Mutations in a minibinder against an Actinoplanes family I36 peptidase inhibitor

Target, an Actinoplanes protein of peptidase inhibitor family I36 (possibly a single domain): MRSKIRLRWLASPVVSLMCVAGIQAPAYAANDVVKCNLTPSGGPHCQTGTISPNSSGHWIRVYAVNVQYVAVRDSDTNVRVFYNAAGSVGPVAVYGLYGRYYASAARNGNSAGFVQICNYTDVHGEPCVVF

Starting binder: ELEKLFGKKGELTAEEFKKLVEENPEFFKKYFKDDEDMKSNIEVIAQFMKMRKGGKLTKEEVLKALESA

The two are predicted to dock like this:
Amino acid sequence: MRSKIRLRWLASPVVSLMCVAGIQAPAYAANDVVKCNLTPSGGPHCQTGTISPNSSGHWIRVYAVNVQYVAVRDSDTNVRVFYNAAGSVGPVAVYGLYGRYYASAARNGNSAGFVQICNYTDVHGEPCVVF
Amino acid sequence: ELEKLFGKKGELTAEEFKKLVEENPEFFKKYFKDDEDMKSNIEVIAQFMKMRKGGKLTKEEVLKALESA
């Protein structure tokens, strides 16, 4: 029960307590990045955890490196919002996103690869590219 | 130990990273299951470095890439 709300203190930012008459402010998404790896010794597929989109721009940025294909899907509806089968792609942003999302990828032959999705840009204006 | 290999550099290019791996193979082997995984992942990390603006990763980013491989 207690572990259901890992970010209790985050759920009470001044913004959400002070916001609005008549409409509750949504909880804003924390900066987040998720990744999954493909290796020659591993399985043929990988799937990331889920993230919310950037709270201001409703986008998710995708990096995929040396994968057979990458897909990004809404975790509740399974609607595919991004697909690429050209091995590597990024940084590329997917816009118009209001759910929670995960990426999945297939290994390119017997080679390593990875996919990463994120919802923030670092302080230097670079995509969020920490593995 | 990794800090000694990187020296005073704050960032590495793909070429610098691959050279560091070639010069210190026993150190880098510990991050991977076997030599095939190592060889393949080093190329993926190098490819990712080239996709970045400026073609570099910081020391911290390289370390995270190795730890998550």

All structures and effects described here were computed, and remain predictions untested by experiment.

Variant 1. Swapping E36K and Q47E into the starting binder gave a stronger predicted binder. Both sat on binder helix 4. K36 stayed against target P40 but lost the glutamate's hydrogen bond to target N110. E47, like the glutamine, touched target V65 and hydrogen-bonded to target S88. With no contact gained, the benefit had no clear explanation. This became the running best.

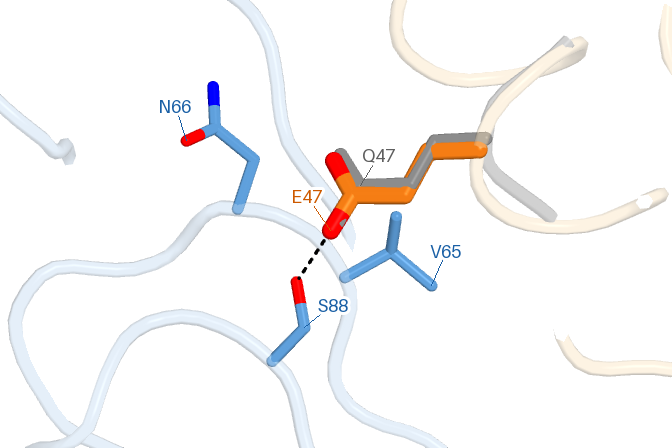
Q47E beside target V65, N66 and S88, with the old side chain gray, the new one orange and target residues blue. In every panel, a dashed line is a polar contact in that particular model; a bond that most other predictions lack is treated as absent in the text.

Variant 2. The model estimated that R52E with A65S greatly diminished binding. The variant could not be placed reliably on the target. Binder loop residue R52 had lain near target D122 and E126, which a glutamate might repel, while S65 added polarity to helix 5 near target V130 and F131. Neither mutation was kept.

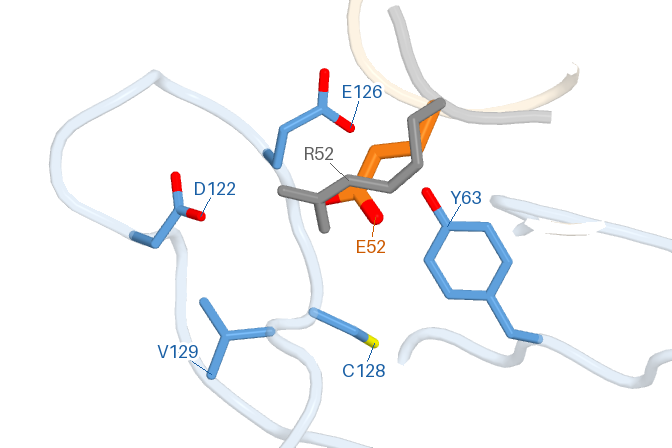
R52E, overlaid on the earlier design's pose, with target Y63, D122, E126 and V129.

Variant 3. With A65I and S68N engineered into helix 5, the target was predicted to find the binder a tighter partner. I65 rested against target V130, which alanine had only grazed, plausibly improving hydrophobic contact. N68 lost serine's hydrogen bond to target K35 but retained the backbone bond to target N37. Binder R52 also reached target V130. The pair joined the running best.

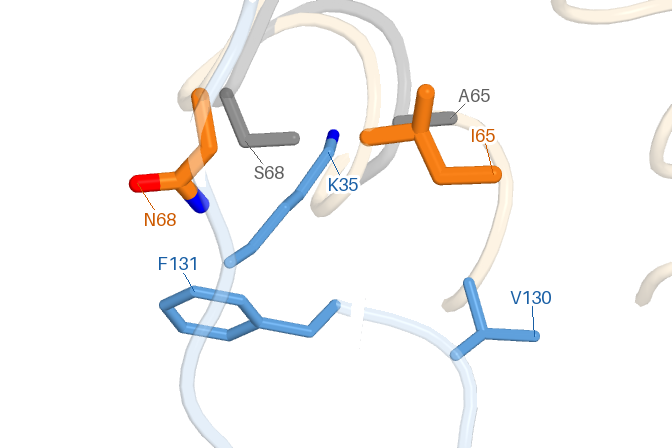
S68N and A65I with target K35, V130 and F131.

Variant 4. For D37E with K64E, the computed effect on binding was strongly unfavorable. Binder D37 had hydrogen-bonded to both the side chain and backbone of target S41. The longer glutamate touched target P40 but lost the backbone bond. E64 gave up lysine's contact with target F131, and neighboring contacts shifted. Either mutation could have been responsible, and both were dropped.

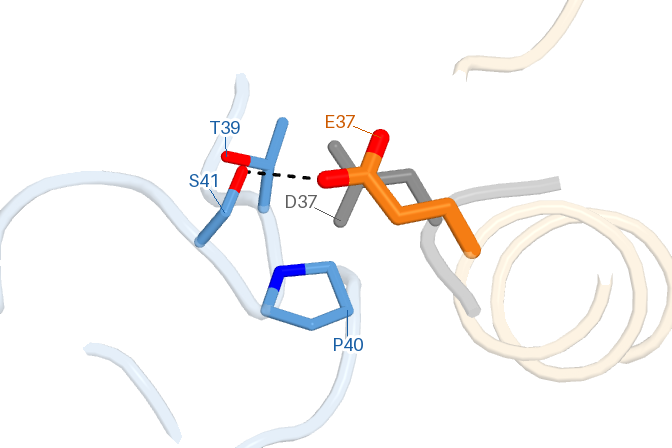
D37E with target T39, P40 and S41.

Variant 5. Swapping in D37N alone left a far weaker predicted binder, with no dependable docking position. Asparagine matches aspartate in size but is neutral, and replaces one accepting oxygen with a donor group. The paired hydrogen bonds to target S41 therefore probably relied on the carboxylate. D37 stayed.

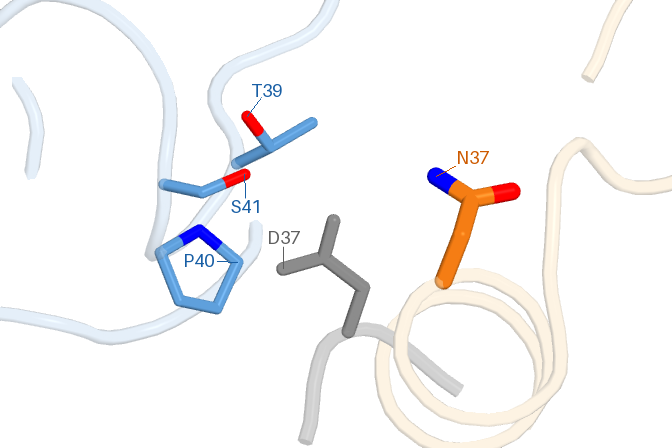
D37N with target T39, P40 and S41.

Variant 6. The model estimated that N41Y boosted binding. This helix 4 asparagine had touched only target A112. Tyrosine kept that contact, lay against target N37 and hydrogen-bonded to target K35 and N37. A ring with a polar tip apparently suited this partly polar surface, although binder R52 lost contact with target V130. Y41 entered the running best.

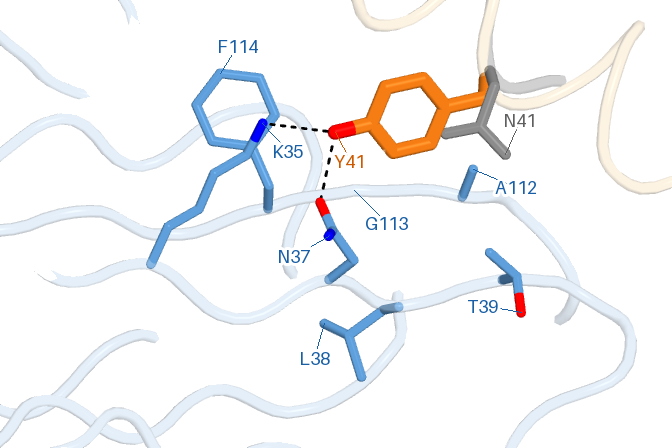
N41Y with target K35, N37, A112 and F114.

Variant 7. Engineering in K36S, Y41N, M51F and N68S made the binder a much looser partner in the prediction, and its placement became uncertain. Y41N undid the preceding gain. Flexible binder M51 had fitted among target Y63, V65, S88, V89 and G90, where a rigid ring might not. The serines shortened side chains that had touched target P40 and F131. Blame could not be apportioned, and none was retained.

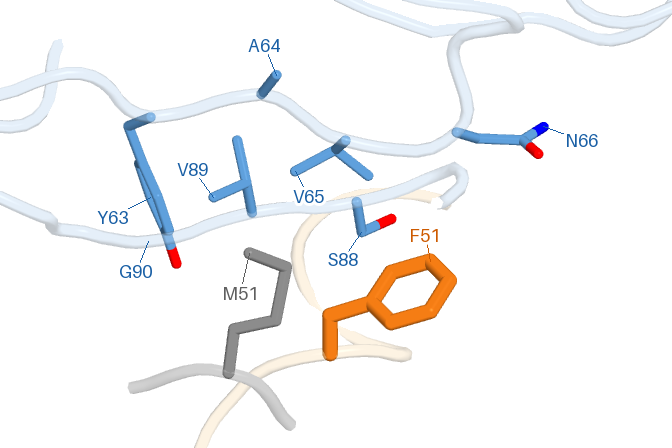
M51F with target Y63, V65, S88, V89 and G90.

Variant 8. S40H with N68K was predicted to be highly unfavorable for binding. Histidine touched target P40, S111 and A112 but lacked binder S40's hydrogen bond to the target A112 backbone. K68 preserved asparagine's contacts with target N37 and F131, while binder M51 lost target S88. This suggested, without proving, that the target loop preferred a small hydroxyl side chain at binder position 40. The running best stood.

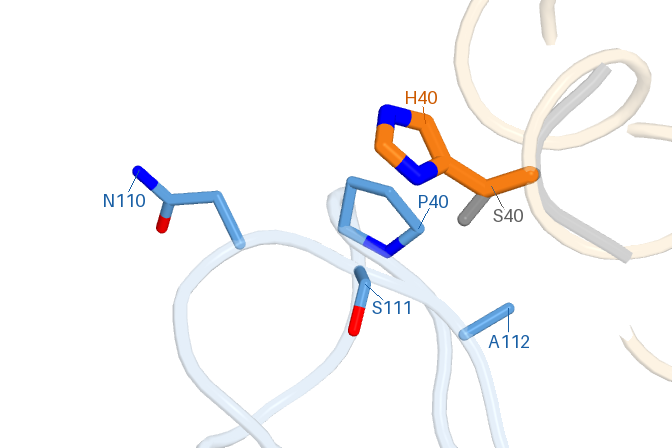
S40H with target P40, N110, S111 and A112.

Variant 9. Swapping in D37G and Y41F produced a much weaker predicted binder that had no trustworthy pose. The mutations removed the carboxylate that bonded to target S41 and the hydroxyl facing target K35 and N37. Glycine may also have loosened helix 4. Both were discarded.

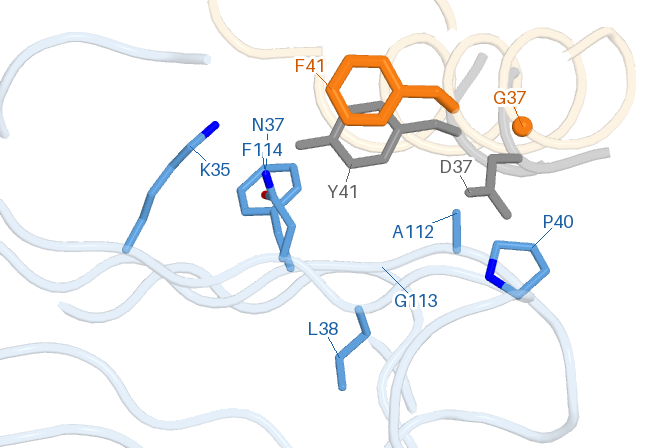
Y41F and D37G with target K35, N37, P40 and A112.

Variant 10. By the model's estimate, K33L with R52A sharply reduced binding. Binder loop residue 33 only brushed target S41, before and after. A52 touched target Y63 but removed a positive charge near target E126. Binder K53 gained target V129, while binder M51 lost target S88. These modest shifts did not explain so large a drop, and the pair was set aside.

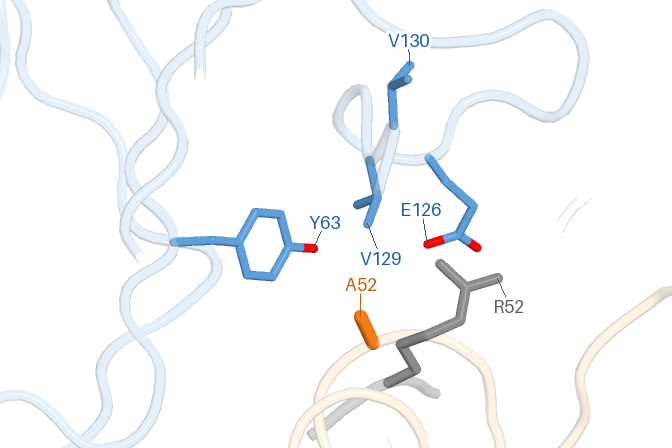
R52A with target Y63, E126, V129 and V130.

Variant 11. With F27Y, V44A, L57M and K59R engineered in, the target was expected to find the binder a tighter partner. Binder V44 had touched target V65, A112, G113 and F114. Alanine kept only target F114, which binder Y41 now reached too, so the smaller residue may have let helix 4 settle differently. Loop residue M57 lay against target V130, which leucine had merely skimmed. Binder positions 27 and 59 made no consistent target contact. All four passed into the running best, their separate contributions unknown.

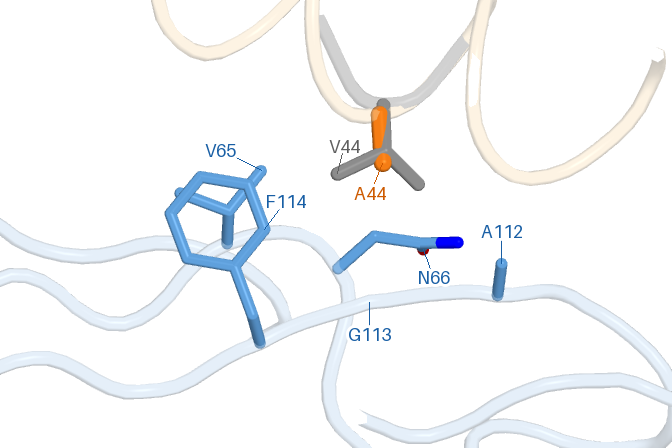
V44A with target V65, A112, G113 and F114.

Variant 12. The computed effect of K33Q, A44Y, F48W and M57T was severely unfavorable, and no reliable complex emerged. Binder A44 and F48 had both rested on target F114, with F48 also meeting target Y63, V65 and V130. Enlarging both probably crowded this hydrophobic patch. T57 shortened another side chain touching target V130, while binder position 33 had been peripheral. The running best was unchanged.

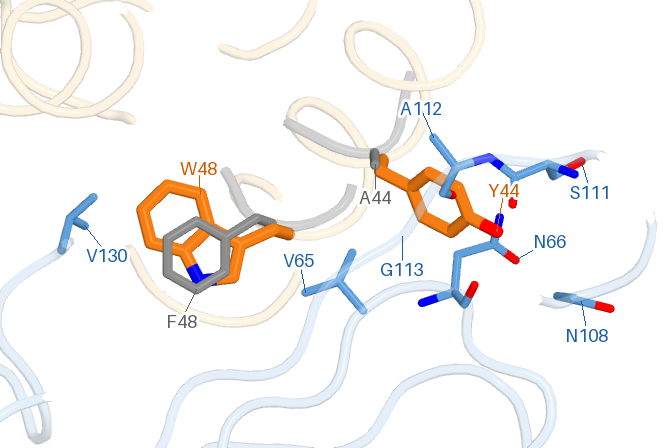
A44Y and F48W, overlaid on the earlier design's pose, with target V65, A112, G113 and V130.

Variant 13. Swapping in K36I, Y41H, A44G and E61Y left the binder far weaker in the prediction, without a well-defined position on the target. Histidine probably could not span tyrosine's reach to target K35 and N37, and glycine removed the methyl group touching target F114. The other mutations altered residues that had met target P40 and V130. No single cause could be identified, and all were rejected.

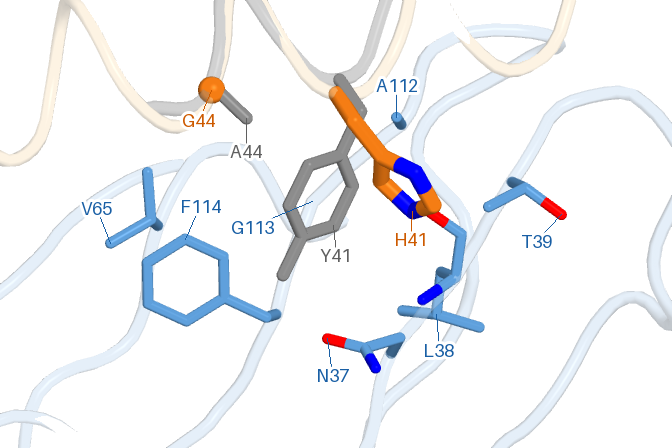
Y41H and A44G, overlaid on the earlier design's pose, with target N37, A112 and F114.

Variant 14. The model estimated that F48Y with I65A greatly diminished binding. Y48 still met target Y63, V65 and F114, but both mutated residues exchanged target V130 for F131, and binder E61 lost target V130 as well. Reduced coverage of that valine, or a hydroxyl in nonpolar surroundings, could have accounted for the loss. Neither mutation advanced.

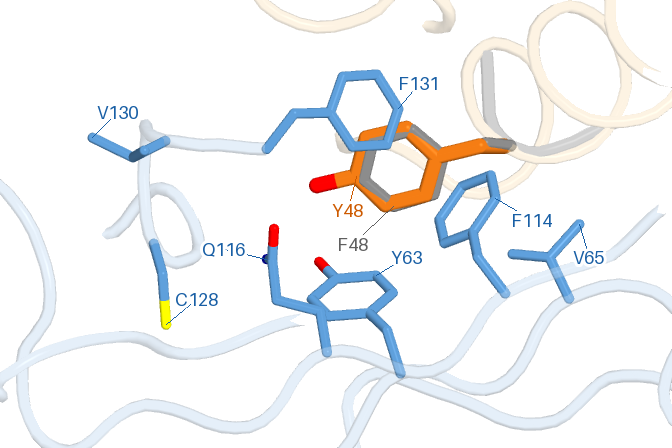
F48Y with target Y63, V65, F114, V130 and F131.

Variant 15. Once M38Y, K64R, I65A and N68S were engineered in, the binder was predicted to be a far looser partner. Binder position 38 had no lasting target contact either way. R64 moved from target F131 to V130, and A65 scarcely reached the target. S68 regained a hydrogen bond to target K35 but lost target F131. Reversing variant 3's mutations likely contributed, and the set was dropped.

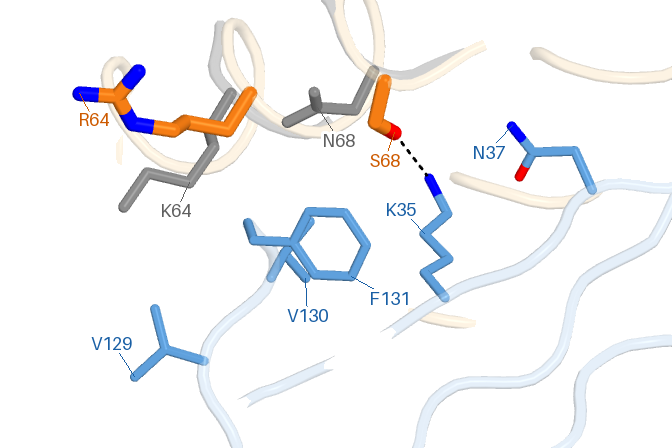
N68S and K64R with target K35, N37, V130 and F131.

Variant 16. V62I with K64R was predicted to be roughly neutral for binding. Binder position 62 made no regular contact, while R64 traded lysine's contact with target F131 for a hydrogen bond to the target V130 backbone. Arginine thus seemed tolerable, pointing to the other mutations in variant 15. The running best remained.

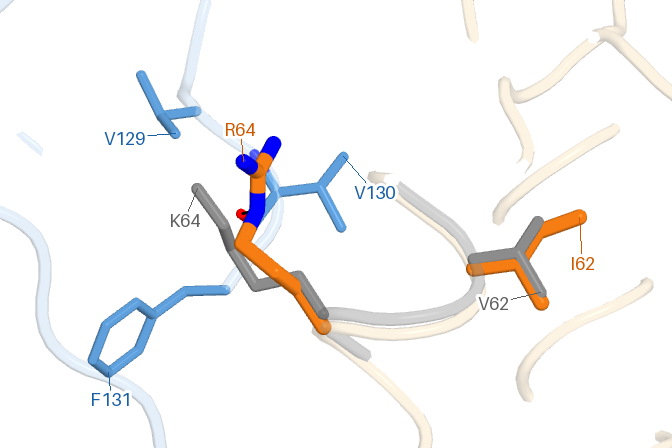
K64R and V62I with target V129, V130 and F131.

Variant 17. Swapping in Y41F alone gave a weaker predicted binder. Phenylalanine retained the contacts with target N37, A112 and F114 but lost the hydrogen bonds to target K35 and N37, isolating the hydroxyl's value. The drop was smaller than in variant 9, suggesting that D37G had also mattered there. Y41 was kept.

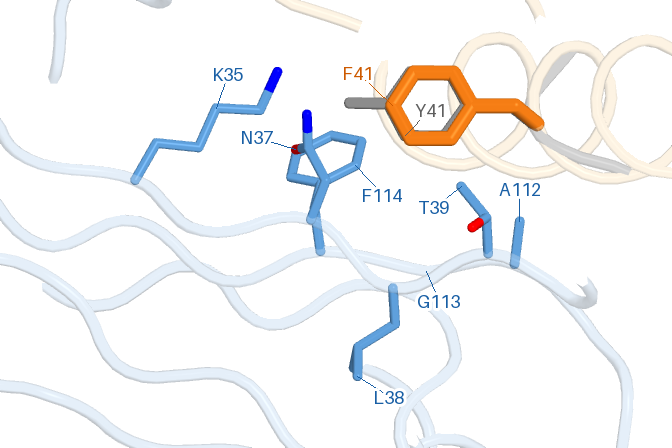
Y41F with target K35, N37, A112 and F114.

Variant 18. The model estimated that R52H with E61F weakened binding considerably. In the running best, binder R52 formed a salt bridge with target E126, which the shorter, mostly neutral histidine lost. F61 removed a negative charge near target D122 but shifted from target V130 to F131. Binder A44 lost target F114, and binder M51 lost target Y63 and V65, suggesting a wider disturbance. Neither mutation was adopted.

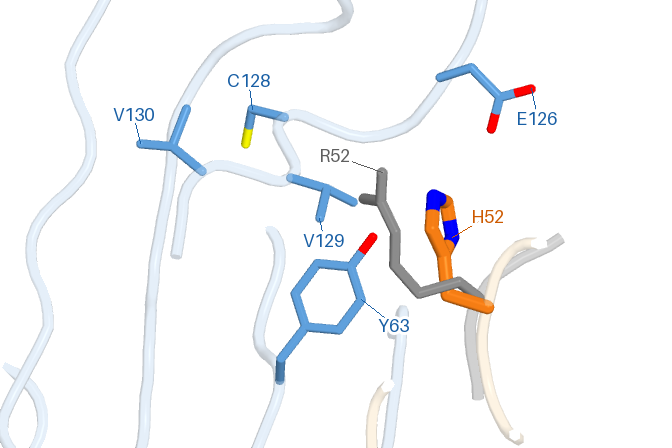
R52H with target Y63, E126, V129 and V130.

The best design overall was variant 11, predicted to bind far better than the starting binder and in a confidently modelled complex. It carried F27Y, E36K, N41Y, V44A, Q47E, L57M, K59R, A65I and S68N.

Final binder: ELEKLFGKKGELTAEEFKKLVEENPEYFKKYFKDDKDMKSYIEAIAEFMKMRKGGKMTREEVLKILENA

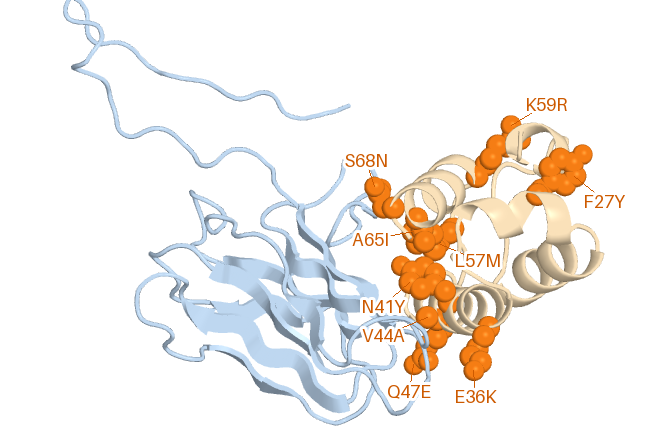
The final complex, with the target pale blue, the binder pale orange and side chains differing from the start as orange spheres.

The predictions favored a binder whose helix 4 combined precise hydrogen bonds with a closely fitted hydrophobic face. Single mutations gave the firmest support to two binder residues: D37, a short carboxylate for target S41, and Y41, a ring with a hydroxyl for target K35 and N37.

Combined mutations suggested the remaining preferences. These were a small hydroxyl at binder position 40 for the target A112 backbone, alanine at 44 against target F114, and F48 and flexible M51 over target Y63 and V65. Binder E47 bonded to target S88, and R52 supplied a long positive side chain for target E126. Hydrophobic binder M57 and I65 covered target V130, with N68 beside target N37 and F131, and position 64 accepted lysine or arginine.

The predictions argued against replacing binder D37 or removing the Y41 hydroxyl. More tentatively, they also disfavored replacing binder R52, shrinking I65, and adding bulk at binder positions 40, 44, 48 or 51.